The target is an ArpU family transcriptional regulator from Lactobacillus.

Target sequence: MSSTTVVVNAYKFFNKYFDRILSIGGRLPMDLIPENLSNIKPSNDERFTPDIIQAETIAYCVALAINDCKNEPRKPYKTILIDVYLKELSNIDTMQEVGYEHSRYNVLKRQAMNEFAGRFNVYAIKAGVNLIIELSLA

Starting minibinder sequence: MSPAERLYRRQLAEVREEYPDNPAVADAFEAYYEVIRAKGGRLTQEERIALFRVQEERLSARGLSESQINELLMFLVQLMQALAAE

Here is the predicted structure of the unmutated complex.
Amino acid sequence: MSSTTVVVNAYKFFNKYFDRILSIGGRLPMDLIPENLSNIKPSNDERFTPDIIQAETIAYCVALAINDCKNEPRKPYKTILIDVYLKELSNIDTMQEVGYEHSRYNVLKRQAMNEFAGRFNVYAIKAGVNLIIELSLA
Amino acid sequence: MSPAERLYRRQLAEVREEYPDNPAVADAFEAYYEVIRAKGGRLTQEERIALFRVQEERLSARGLSESQINELLMFLVQLMQALAAE
């Protein structure tokens, strides 16, 4: 029982853990937008504690995953994720930006979250992070 | 048919459609699904890292870009989770 992968629901990850991870890693949500990716690579300075380096790594995986998400008029997943979780806009403001009413927006947000989780997990596995985000499956 | 098997069949069909002139890609996907299925989707993180490294090497050798490889790895993560949920 030495090494165990933590599995967390995607909504719980953002609602319960994300702010603390950013804080430990010295990041703000806006640091993770695609324009800032080159600035948030994890430290390779061994003077930082393993907890700080892990938090930086998780944050970087979040940013990479969001950047890789589809962003088409009918699938504006990257925009939804940036607006809701990085810019911290309300769902109503985000709906207005992407141009969809509640019912369709809720479907699109769930789809964006599923795509984010899959992309995050690829990066987390490559980075050796013991965190897996659970997909929102019916 | 299980939810994981339905997902696998959809993903395999997408792989074949995307790489019609490179059947080795679909063959690699099938082979790695069999590994994941044999473990019921319950791999340790070390096993996942090793599987990803081998898959990356084989797919890169077949001419796929990093972006294409990451898409296929995402499919495998989805299958691991679907199998583990059964």

Every structure and outcome described here reflects a computed prediction of the interface rather than a laboratory measurement.

The first candidate makes the substitutions Ile49→Val + Glu56→Tyr in the starting design, which serves as the parent until a candidate outscores it. In the binder's third helix, Ile49 rests against target Ile125 and Glu56 forms a salt bridge with target Lys126. The candidate scores far below the parent and cannot be placed reliably on the target. Shortening a hydrophobic side chain and removing a charge partner could each be costly, but their effects cannot be separated here.

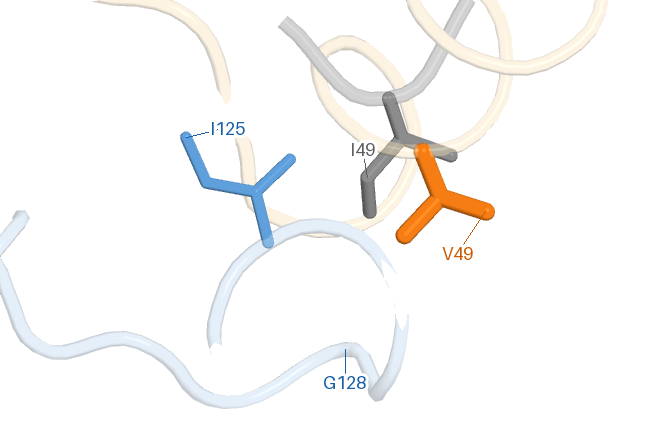
Ile49→Val is shown near target Ile125 and Gly128, with the old side chain in gray, the new one in orange and target residues in blue. Here and below, any dashes link polar atoms that lie close in one sampled model; some don't hold up in repeat predictions, and the text doesn't count them.

Leu73→Val + Met74→His alters the binder's fourth helix, where Leu73 touches target Val122 and Met74 lies across target Gly118 and Arg119. The pair is predicted to weaken binding greatly. No dependable bound arrangement emerges. Valine has less reach than leucine and suits a helix less well, while histidine is more polar and less pliable than methionine, so either might spoil the fit.

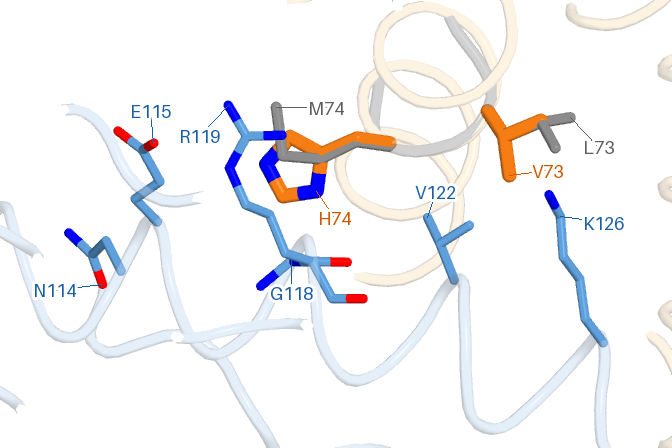
Leu73→Val + Met74→His is laid onto the parent's pose, beside target residues including Gly118, Arg119 and Val122.

In Glu66→Trp + Val77→Leu, the original glutamate only grazes target Lys126, and the valine sits against target Asn121. The modelled interface deteriorates sharply, and the binder's position becomes uncertain. Both replacements add bulk, which makes crowding a possible cause, though there are no reliable contacts to confirm it.

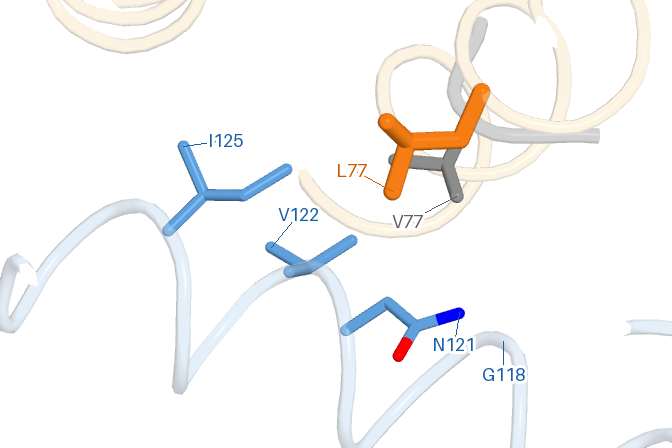
Val77→Leu is shown with target Gly118, Asn121, Val122 and Ile125.

Glu56→Gln + Glu71→Arg replaces the binder's salt-bridge partners for target Lys126 and Arg119, respectively. This candidate is expected to be a weaker binder than the parent. Gln56 still hydrogen-bonds to Lys126, but Arg71 finds no lasting partner. The likely cost is poorer charge complementarity, since a positive patch on the target now faces a neutral amide and another positive group.

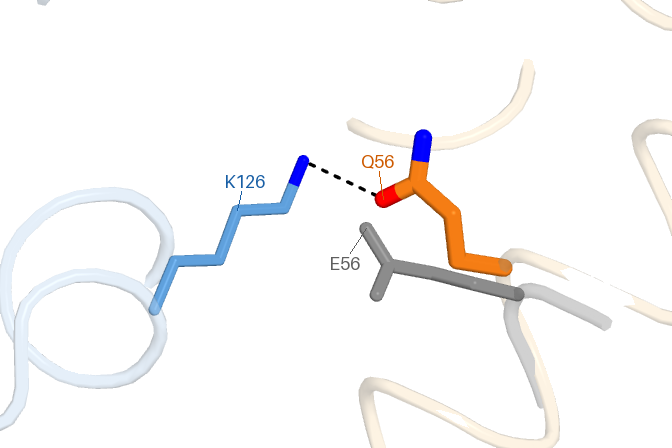
Glu56→Gln is shown opposite target Lys126.

Met74→Glu puts an acid in place of the methionine that covers target Gly118 and Arg119. The candidate scores about level with the parent and is not carried forward. Glu74 keeps the Gly118 contact and forms a salt bridge with Arg119, while binder Glu71 loses its own bridge to that arginine and binder Ile49 loses contact with target Ile125. The new ion pair appears to replace an existing one, leaving no net gain.

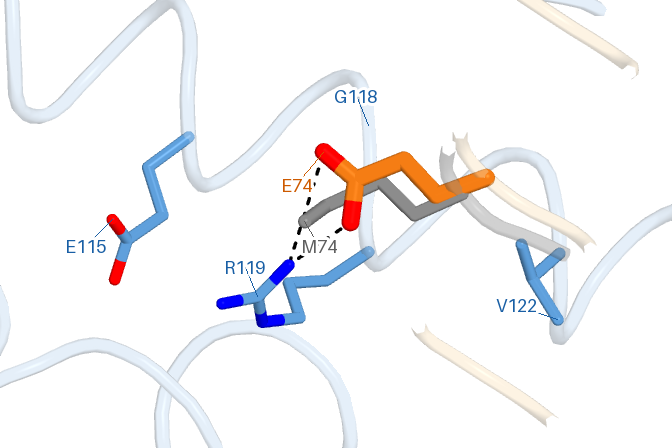
Met74→Glu is shown among target Glu115, Gly118, Arg119 and Val122.

The next candidate carries Gln45→Arg + Phe52→Tyr. In the parent, Gln45 hydrogen-bonds to the backbone of target Val129, and Phe52 lies over target Val122 and Ile125. The substitutions are predicted to diminish binding severely, and the complex has no well-defined geometry. A hydroxyl may be hard to accommodate on that nonpolar patch, although the long, charged arginine could equally be responsible.

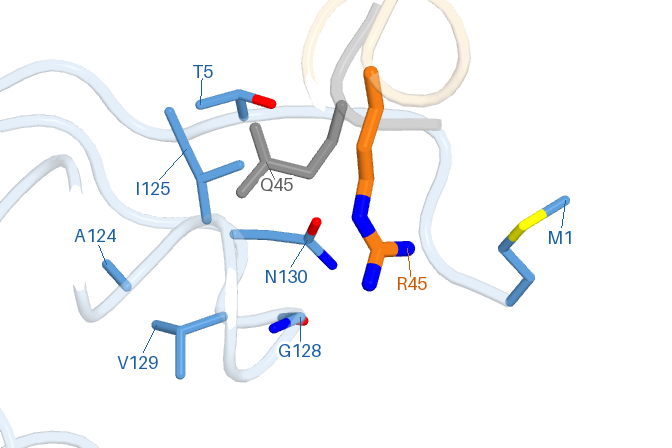
Gln45→Arg is shown with nearby target residues, including Gly128, Val129 and Asn130.

Leu73→Tyr changes only the leucine that meets target Val122. The candidate scores below the parent. Its placement is too uncertain to reveal new contacts, but a reasonable inference is that this site fits leucine's size and shape better than a larger ring with a polar tip.

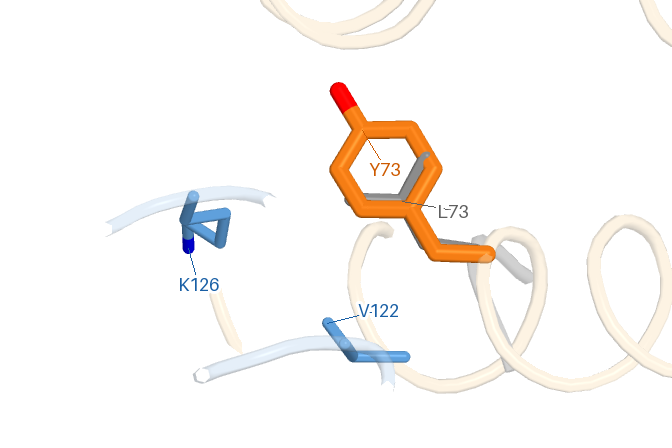
Leu73→Tyr is shown beside target Val122 and Lys126.

Glu71→Ser + Gln78→Tyr involves the glutamate paired with target Arg119 and the glutamine that leans on target Leu135. Predicted binding is essentially unchanged, and the parent is retained. Ser71 hardly reaches Arg119, whereas Tyr78 touches target Gly118 and Leu135 and hydrogen-bonds to the backbone of target Asn114. The tyrosine's added contacts may offset the lost salt bridge, or both changes may simply matter little.

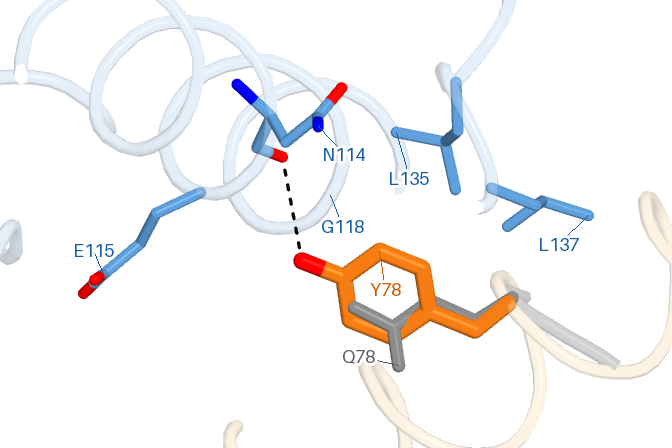
Gln78→Tyr is shown with target residues including Asn114, Gly118 and Leu135.

Asn70→His + Leu73→His places imidazole rings a helical turn apart, where binder Asn70 hydrogen-bonds to target Lys126 and Leu73 contacts target Val122. The candidate scores far below the parent, with no trustworthy binding mode. A polar ring is plausibly a poor stand-in for leucine, in keeping with the tyrosine result, but disturbance of the asparagine's hydrogen bond may also contribute.

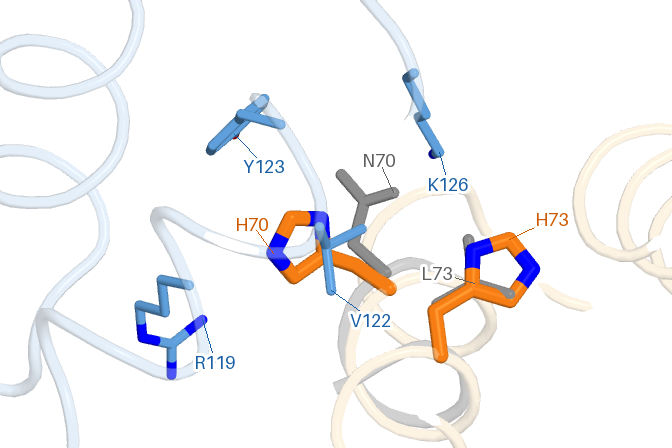
Asn70→His + Leu73→His is shown facing target Arg119, Val122, Tyr123 and Lys126.

Leu43→Phe falls in a binder loop, at a residue that makes no consistent contact with the target. The modelled interface improves, and this candidate becomes the parent. Phe43 likewise has no steady partner in this structure, though binder Asn70 gains a contact with target Val122. The contacts do not readily explain the result; the larger side chain may help settle the loop or the neighboring helices.

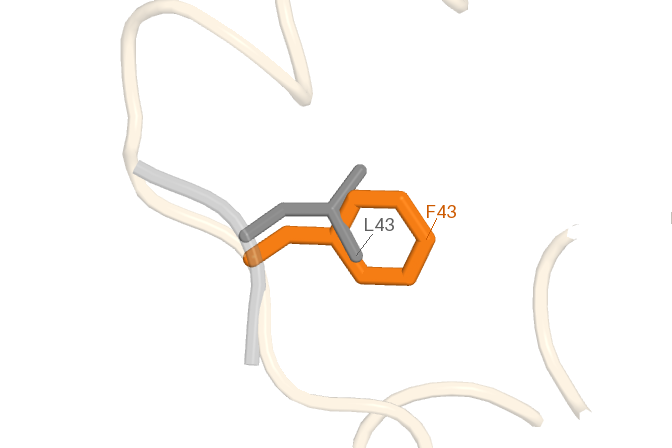
Leu43→Phe is shown with no target residue close enough to be drawn.

Gln45→Leu + Met74→Arg is made in the Phe43 parent. Here Gln45 bonds to the backbone of target Val129 and touches target Asn130, while Met74 still covers target Gly118 and Arg119. The result is expected to be a much weaker binder. Leu45 lies along target Gly128, Val129 and Asn130 without the hydrogen bond, and Arg74 brings its positive charge close to Arg119. Repulsion is a likely contributor, and binder Gln81 also loses its hydrogen bond to the backbone of target Ile133.

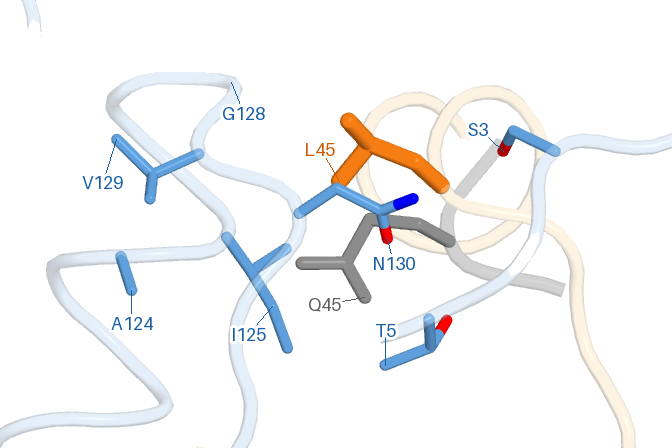
Gln45→Leu is shown near target residues including Ile125, Gly128, Val129 and Asn130.

Gln45→Leu + Met74→Ala again replaces the glutamine bonded to target Val129 and the methionine over target Gly118 and Arg119. This candidate scores below the parent. Leu45 contacts target Ile125, Gly128 and Asn130, but Ala74 reaches only Gly118. Binder Glu71 switches its salt bridge from Arg119 to target Lys70, and binder Gln81 again loses its backbone partner. Because this candidate and the previous one differ only at position 74, the smaller setback suggests that a like charge there costs more than a short side chain.

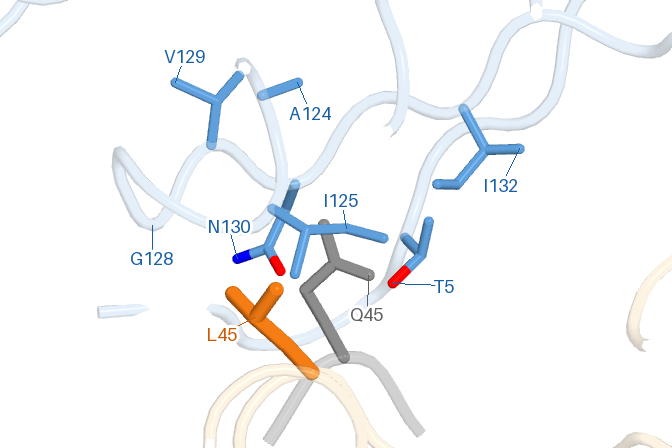
Gln45→Leu is shown with target residues including Ile125, Gly128, Asn130 and Ile132.

Ile49→Gln + Ala82→Val changes the isoleucine beside target Ile125 and an alanine with no persistent target contact. The pair is predicted to strengthen binding, and both substitutions join Phe43 in the new parent. Gln49 preserves the contact with Ile125 and adds hydrogen bonds to the backbone of target Ile125 and Lys126, while Val82 merely brushes target Leu137. Carbonyl groups near the end of a helix often lack partners, so an amide could suit this spot, although the glutamine's share of the gain is not isolated.

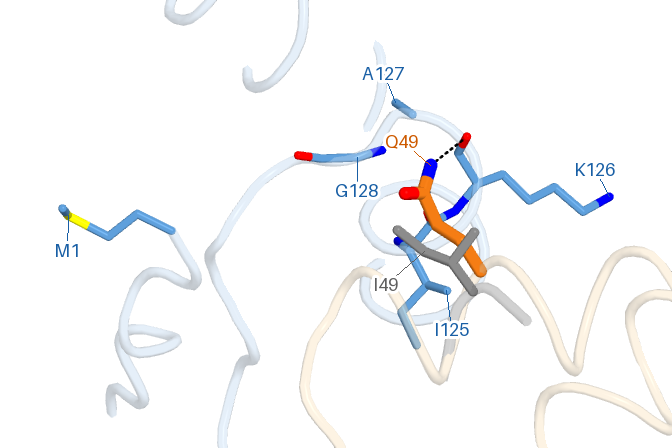
Ile49→Gln is shown beside target Met1, Ile125, Lys126, Ala127 and Gly128.

Met74→Ala now appears alone, trimming the side chain that spans target Gly118 and Arg119. It is predicted to diminish binding. Ala74 retains Gly118 but no longer touches Arg119, and binder Gln49 loses its bond to the backbone of target Lys126. Since glutamate at position 74 scored about level with methionine in an earlier parent, the useful property seems to be enough length to reach Arg119 without carrying a positive charge.

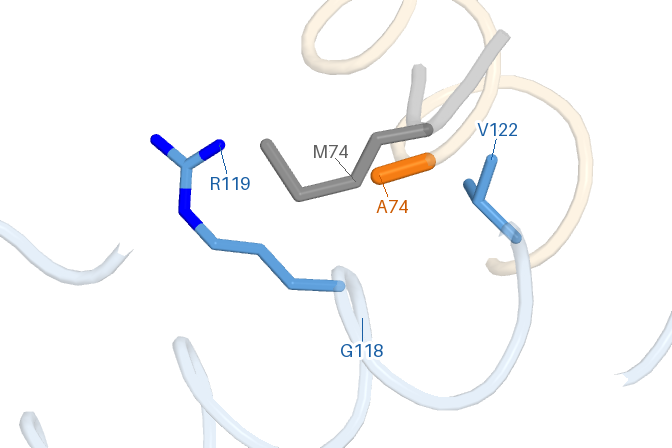
Met74→Ala is shown against target Gly118, Arg119 and Val122.

Gln45→Leu + Arg48→Met replaces neighbors on the third helix that both touch target Ile125; Gln45 also contacts target Asn130 and bonds to the backbone of target Val129. The combination is predicted to boost binding and becomes the parent. Leu45 settles against target Ile125, Gly128 and Asn130, and Met48 stays on Ile125. A more hydrophobic enclosure for that isoleucine may outweigh the loss of the Val129 bond and of binder Gln49's bond to target Lys126. Leu45 also appeared in two lower-scoring candidates, but both altered Met74, so its individual effect remains unknown.

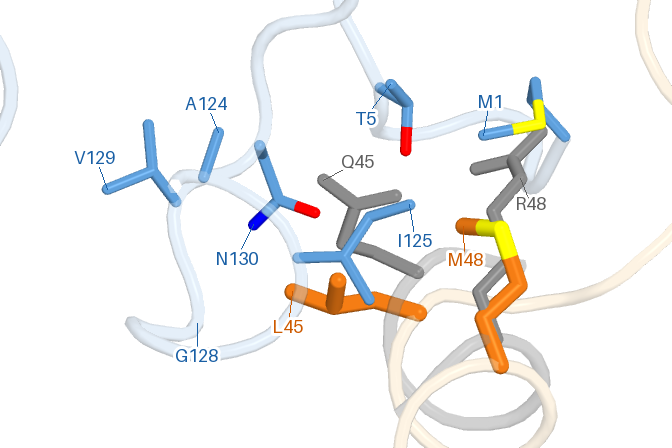
Gln45→Leu + Arg48→Met is shown with target residues including Ile125, Gly128, Val129 and Asn130.

In Asn70→Trp + Met80→Val, the binder gives up an asparagine hydrogen-bonded to target Lys126 and a methionine that only skims target Met1. The modelled interface deteriorates greatly. Trp70 spreads over target Val122, Tyr123 and Lys126, Val80 makes no sustained contact, and binder Glu71 loses its salt bridge with target Arg119. The bulky ring may shift the helix, with the added packing failing to repay the lost polar interactions, though a cost from Val80 cannot be excluded.

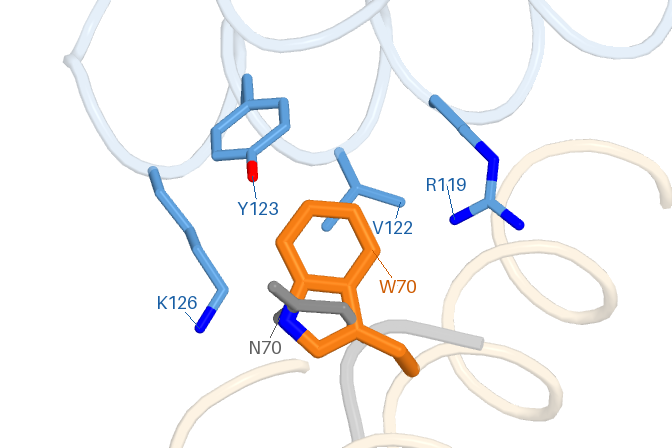
Asn70→Trp is shown among target Arg119, Val122, Tyr123 and Lys126.

Phe52→Asp exchanges the ring lying across target Val122, Ile125 and Lys126 for a short acid. The substitution is predicted to weaken binding. Asp52 makes only glancing contact with Ile125 and forms no salt bridge with the lysine. The position appears to call for broad nonpolar coverage, which a small carboxylate cannot supply.

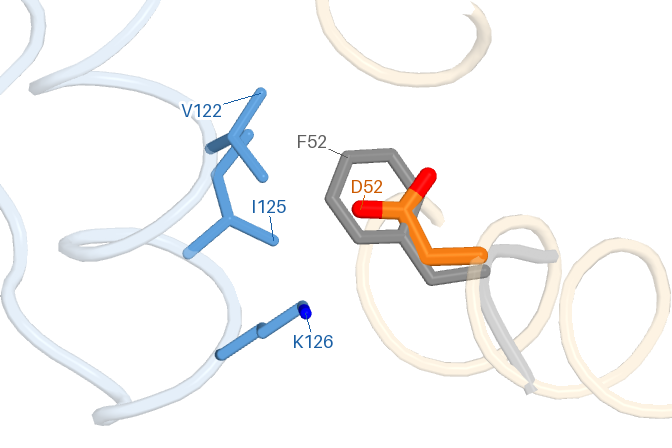
Phe52→Asp is shown with target Val122, Ile125 and Lys126.

The best design overall carries Leu43→Phe + Gln45→Leu + Arg48→Met + Ile49→Gln + Ala82→Val. It scores far above the starting design, and its interface is predicted with confidence.

Final minibinder sequence: MSPAERLYRRQLAEVREEYPDNPAVADAFEAYYEVIRAKGGRFTLEEMQALFRVQEERLSARGLSESQINELLMFLVQLMQVLAAE

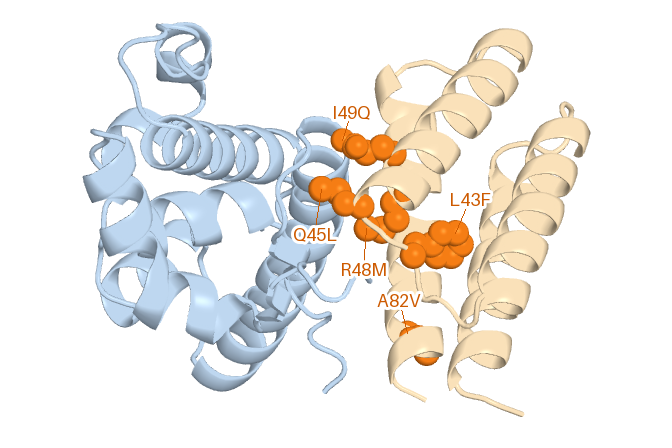
The whole final complex is shown with the target in pale blue, the binder in pale orange and the side chains that differ from the start as orange spheres.

Against this target, the predictions favor a hydrophobic cover over target Val122 and Ile125, bordered by polar partners. Binder Phe52 spans both residues, Leu73 meets Val122, and Leu45, Met48 and Val77 gather around Ile125. Glutamine at binder position 49, favored together with Val82, combines packing with a hydrogen bond to the target backbone. Phenylalanine is preferred to leucine at loop position 43, perhaps indirectly, since its contact in the final complex is a main-chain hydrogen bond with target Ser2.

Around this center, the favored design meets target Lys126 with an acid at binder position 56 and a small amide at 70. It meets target Arg119 with an acid at 71, which appears replaceable when other contacts are gained, and a long side chain at 74, where methionine and glutamate score alike. Binder Gln78 and Gln81 extend the interface to target Leu135, Ile132 and the backbone of Ile133.

The predictions disfavor aspartate at binder position 52, tyrosine at 73, and alanine or especially arginine at 74. Paired substitutions give less certain warnings against removing the acid at 56, placing a positive charge at 71, putting a ring at 70 or enlarging 77. Additional contacts alone do not ensure a better predicted binder: the favored changes keep the nonpolar center covered and leave the target's Arg119 and Lys126 paired.